# Minibinder interface with a Spirochaetota Ntr-type IIA component

A phenylalanine on a loop marks this binding site, beside a largely hydrophobic helix face with arginines around its rim. The target is the mannitol/fructose-specific IIA component (Ntr-type) of a Spirochaetota phosphotransferase system, and the binder is a helical protein of 77 residues. All structures and binding effects here are computed rather than measured, and they may be mistaken.

Target sequence: MNYRVNAVEAQVFFDNGSVVWELESETKYDAIHEVIYRSPIFRNLPGFDLDQFYQVVHHRESLQSTGFGHGVAVAHGRTPMVADSVVALGVSRQGIDYQAMDNRPVHLLFVVATHPDQQLNYLKVLSSLITLVRQESFRREIFACLCQEEIEEKLCHGMARILMKTGRRESFTL

Starting design: DKEEILRFYFNTLRSFLELLEGNERLQRFVRLLMKAAREDPNSDLNMKRFLAFVHYATKGGISDEELYRKVFSIKEN

The predicted pose of the binder on its target:
């Protein structure tokens, strides 16, 4: 029962149009722009101004790099333009010069729109996402995919497993 | 290896501080997690505490004292 509910929730986050594969941009701000403008999950949101959102994310990124290391970055911005939190992923096998904190290229660029009033729900989803992508084996699986749909499926299944584990018991074992 | 894992953990916590803007209560707890990790860089313990924080903070209806206890009573196993 919990597995099926969590899988539906994960699929909503990574349904059609949440993954941009492959990014052509080679630098940080071009790549962020590319994810925002190519992602149908942003383009199809009612009342969502792509340029306004890009400016919010650009400003936040200019204050401090969101390149976490291990080829992962999580660019983000707060906006009342979303009803629920929205996550898109850009994949770059060639790598993005992101000025990440470990000085290595970024290959998995997440771009997140978060409504100010959805902080707690998104905290749970984002922590599960980060728990998943910090695993080198999972990142390798993503790079072995042959198309956007395969990437979406692996993200959905991986997120469903993490979300199911967090609801399993009080021990916090993953 | 250890240093990379710890750096990723701190970067995650920094991202969460920003995500929680306007929520001083939860930002304070994230800063407590950062302090604990500086004092004891045990990555397994730090991750368990982080996941406990997320679990209990997102349930709602928990006092600061109970949240602190749930998170920081976790010890090495």

Each step makes substitutions in the binder, working from the best design so far.

## The end of helix 1

Step 1 is F16Y, at a phenylalanine that rests against target L123, L126 and S127. The prediction is that it may render the binder less potent than the starting design. No reliable bound arrangement emerges, perhaps because the added hydroxyl lacks room against the target helix. F16 stays.

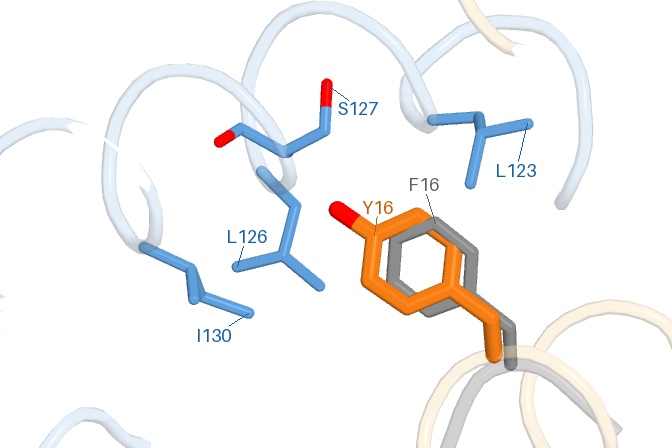
F16Y near target L123, L126, S127 and I130, with the old side chain in gray, the new one in orange and target residues in blue. The close-ups each come from a single predicted structure, whose polar contacts are dashed; only those that persist from model to model count as bonds in the text.

Step 2, E18D, shortens a glutamate that forms a salt bridge with target R60, a hydrogen bond with H76 and a backbone hydrogen bond with R78. Probably, going by the model, it leaves the binder holding on about as tightly. D18 loses the hydrogen bonds but keeps the salt bridge, which suggests that the charge pairing matters more. E18 is retained.

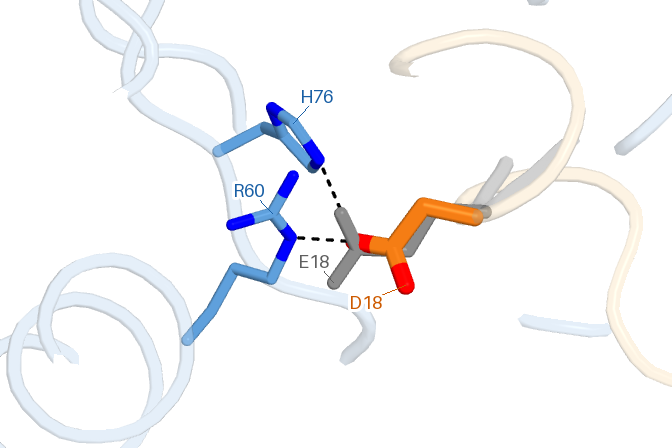
E18D beside target R60 and H76.

Step 3 combines L19I with S43P. L19 lies against target Y122 and L123, with backbone hydrogen bonds to R78 and Q119, while binder S43 in helix 3 has no lasting target contact. Once both are introduced, the predicted interaction strengthens greatly. I19 adds packing against target Q119 and L126, and P43 still makes no lasting contact. Isoleucine may fit the patch better, or proline may stiffen the binder, but this step cannot separate the two. Both are carried forward.

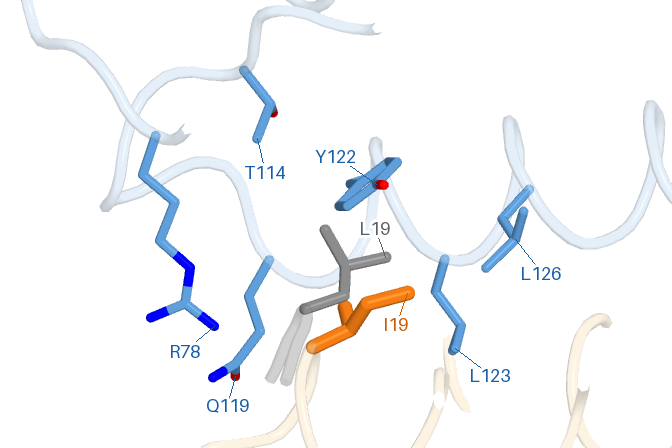
L19I among target R78, Q119, Y122, L123 and L126.

## Helix 3 and both ends of helix 1

Step 4, F50Y, adds a hydroxyl to a helix 3 ring that leans on target S127. As modelled, it presumably makes the binder superior to the best design so far. Y50 keeps that contact and hydrogen bonds to target T131 and the S127 backbone, so the hydroxyl seems to suit this polar spot. Elsewhere, binder N23 gains a hydrogen bond to target Q119, and binder H55 meets target T166. Y50 is carried forward.

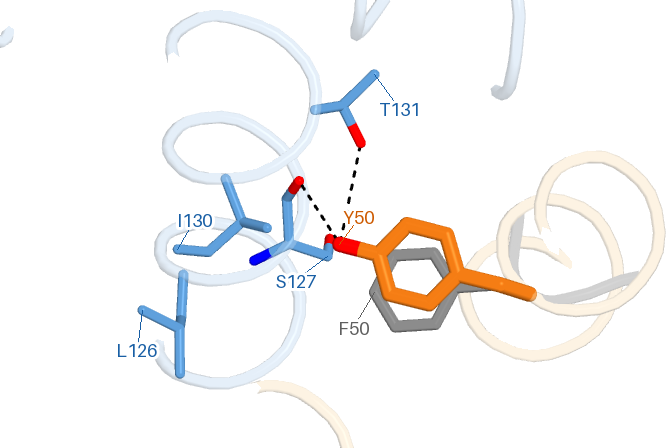
F50Y beside target L126, S127, I130 and T131.

Step 5, I19E, replaces the isoleucine nestled among target Q119, Y122, L123 and L126. It is likely, by the prediction, to be highly detrimental to binding. E19 finds a salt bridge with target R60 and a hydrogen bond with H76, but gives up L123 and L126. Binder F8, N11 and F16 lose contacts too. The polar gains apparently cannot repay the lost hydrophobic packing, and I19 stays.

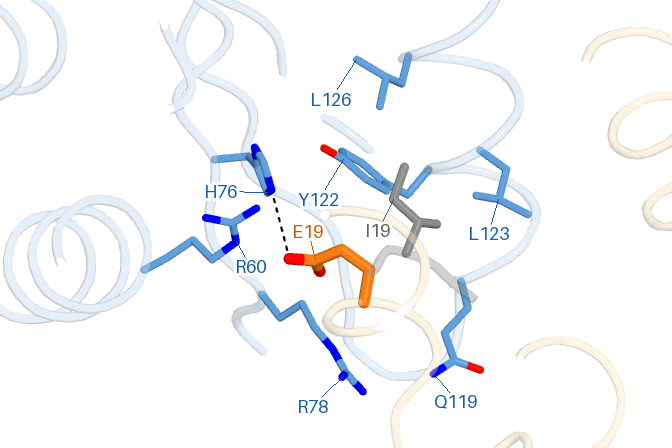
I19E with target R60, H76, Y122, L123 and L126.

Step 6, E4Q, neutralizes a glutamate early in helix 1 that forms a salt bridge with target R104. The variant is a weaker predicted binder than the best design so far. Q4 only grazes the arginine. Since the two side chains are similar in size, the missing charge is the likely cause. E4 stays.

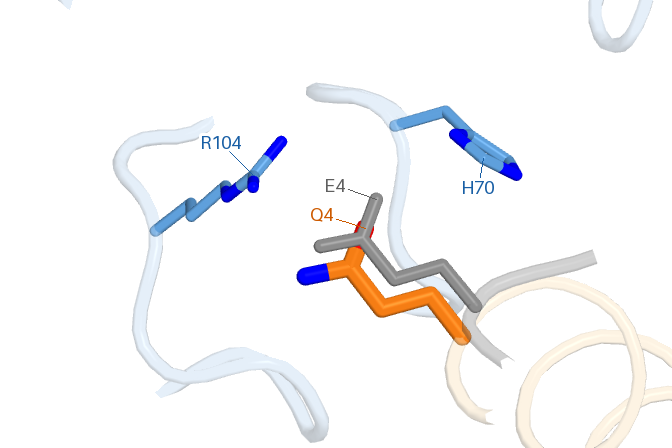
E4Q near target H70 and R104.

## Along the target helix, from Q119 to S127

Step 7, F53D, changes a helix 3 phenylalanine that just brushes target L123. The model suggests it may render the binder far less potent. D53 has no persistent target contact, and the binder shifts: its Y50 and V54 leave target S127, while its L20 meets target L123. The ring may support the binder's own fold, a job poorly suited to a charged group. F53 stays.

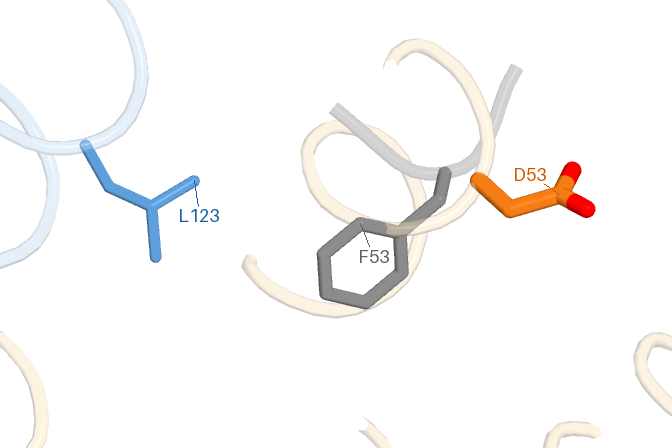
F53D near target L123.

Step 8, L20F, enlarges a helix 1 leucine that touches target Q119. Probably it leaves the binder attached much less tightly, according to the prediction. The variant cannot be placed on the target with confidence, possibly because the ring is too bulky for this junction. L20 stays.

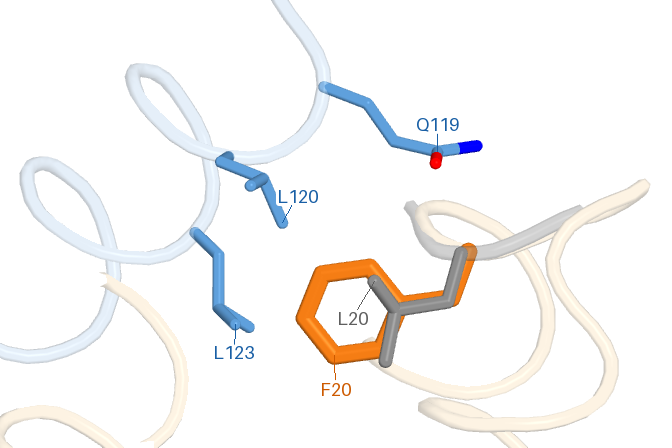
L20F laid onto the earlier design's pose, with target Q119, L120 and L123.

Step 9 is F16W, at the ring facing target L123, L126 and S127. Once it is introduced, the computed interaction weakens sharply. As with tyrosine, no dependable complex results. The larger ring fares worse still, which points to limited space. F16 is retained.

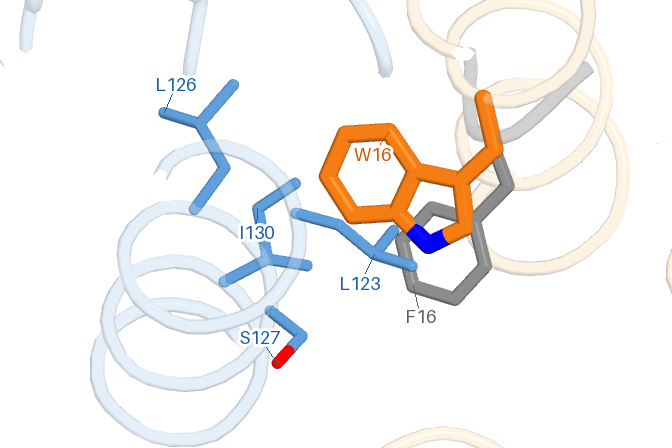
F16W beside target L123, L126, S127 and I130.

Step 10, I19L, restores the starting leucine where isoleucine contacts target Q119, Y122, L123 and L126. In predicted binding, this makes the variant far inferior to the best design so far, and its position on the target is uncertain. Binder P43 and Y50 are still present, so isoleucine itself matters in this background, perhaps through its branching close to the backbone. I19 stays.

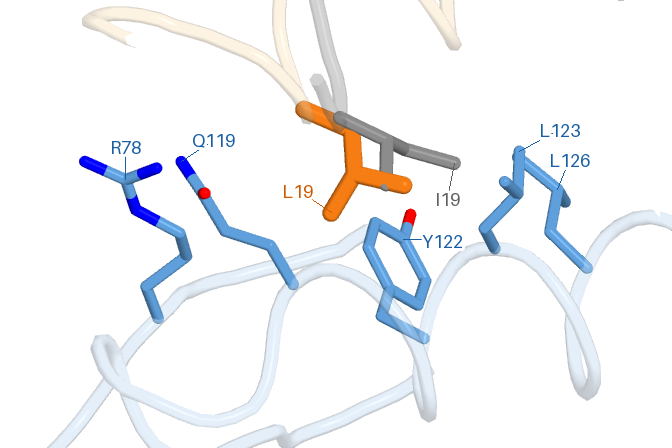
I19L among target R78, Q119, Y122, L123 and L126.

Step 11, L26S, alters a helix 2 leucine in only light contact with target L120. It is expected to be strongly detrimental to binding. No trustworthy bound structure emerges. So slight a contact does not explain the result, though the leucine may help hold the binder's helices together. L26 stays.

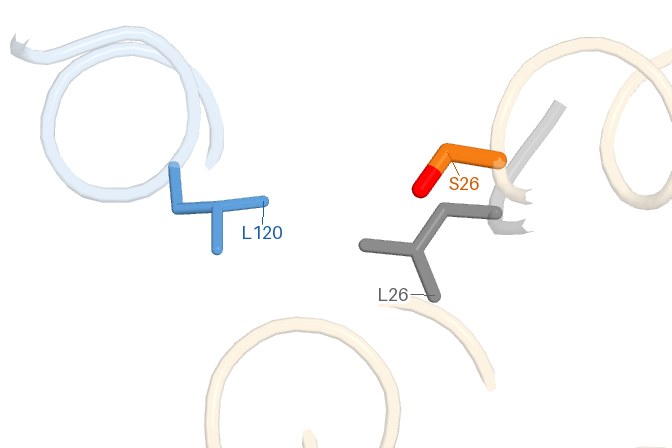
L26S near target L120.

Step 12 pairs E21Y with T58I. Binder E21, in the loop after helix 1, makes a backbone hydrogen bond to target Q119, and T58 in helix 3 sits against target L120 and K124. The double variant is predicted to be a much weaker binder than the best design so far. It has no well-defined placement, and this step alone cannot assign the loss to either substitution. Neither is kept.

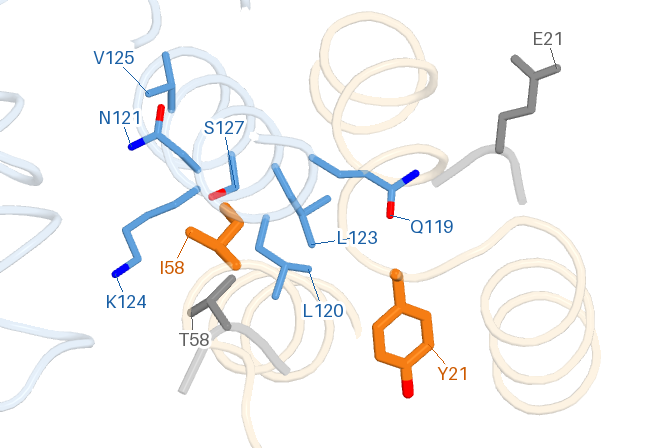
E21Y and T58I laid onto the earlier design's pose, with target Q119, L120, L123 and K124.

Step 13, F16S, puts a small polar residue in place of the ring lying against target L123, L126 and S127. The prediction is that it may render the binder far more potent. S16 only skims target L123 and L126, but binder L20 and V54 now settle against L123. In exchange, binder Y50 loses its hydrogen bond to the target S127 backbone, binder N11 and H55 part from target M101 and T166, and binder E4 nears the like charge of target D102. Taken with tyrosine and tryptophan, the result suggests that bulk at position 16 keeps neighboring side chains from seating well. S16 is carried forward.

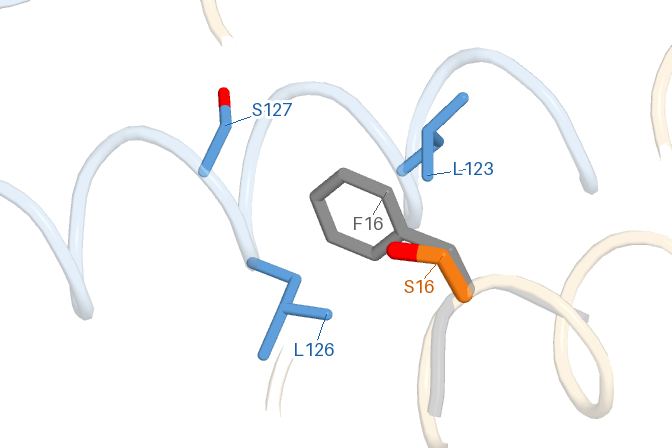
F16S beside target L123, L126 and S127.

## The target's F68 loop and the far end of binder helix 3

Step 14, F8T, replaces a helix 1 ring that spans target F68, G69 and H70 on the loop and I130 and R134 on the helix. Probably it leaves the modelled binder far more loosely bound. T8 hydrogen bonds to target H70 and the F68 backbone but no longer reaches the helix, and binder T12 loses target I130 as well. Threonine seems too small to fill the gap between loop and helix. F8 stays.

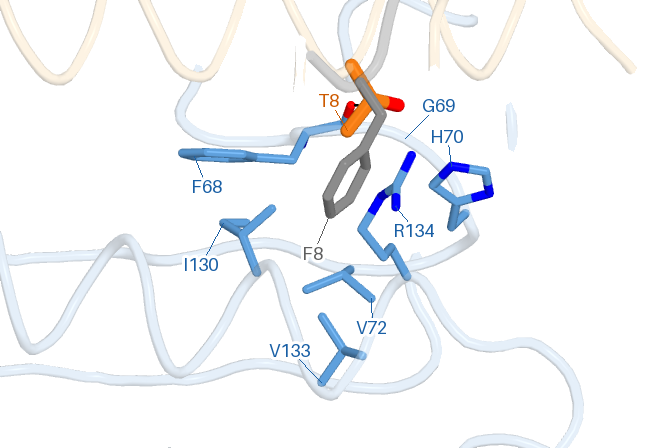
F8T among target F68, G69, H70, I130 and R134.

Step 15 is T58I alone, at a threonine now resting on target L120. Once it is introduced, the predicted interaction persists essentially unaltered. I58 touches target Y3 and K124 instead, apparently an even trade. This points to E21Y as the cause of the loss in step 12, although position 16 has changed since then. T58 is retained.

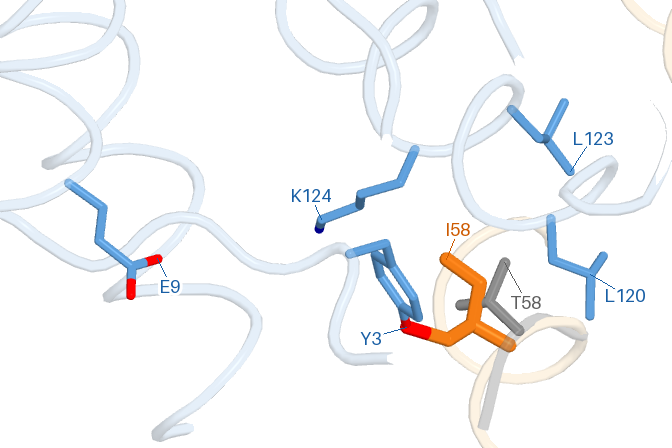
T58I with target Y3, E9, L120, L123 and K124.

## The interface as a whole

The best design overall comes from step 13. It carries F16S, L19I, S43P and F50Y, and it is predicted to bind far better than the start, with a confidently modelled interface.

Final design: DKEEILRFYFNTLRSSLEILEGNERLQRFVRLLMKAAREDPNPDLNMKRYLAFVHYATKGGISDEELYRKVFSIKEN

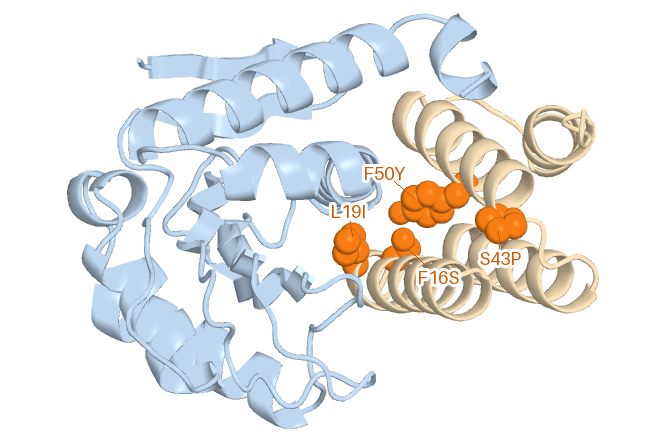
The final complex, with the target in pale blue, the binder in pale orange and side chains that differ from the start as orange spheres.

The predictions favor hydrophobic anchors on binder helix 1: a large ring at position 8 between the target's F68 loop and I130, and isoleucine at 19 against target Y122, L123 and L126. They favor a negative charge at binder position 4, facing target R104, while either acid serves at 18, facing target R60. On helix 3, tyrosine is preferred to phenylalanine at 50, beside target S127, though its hydrogen bonds are not steady features of the final complex. Position 58 accepts threonine or isoleucine.

Binder position 16 does best with a small side chain, even at the cost of direct contacts. The predictions argue against aromatic rings at 16 and 20, and probably at 21, and against glutamate or leucine at 19. They also favor keeping binder L26 and F53 hydrophobic, although these residues hardly meet the target.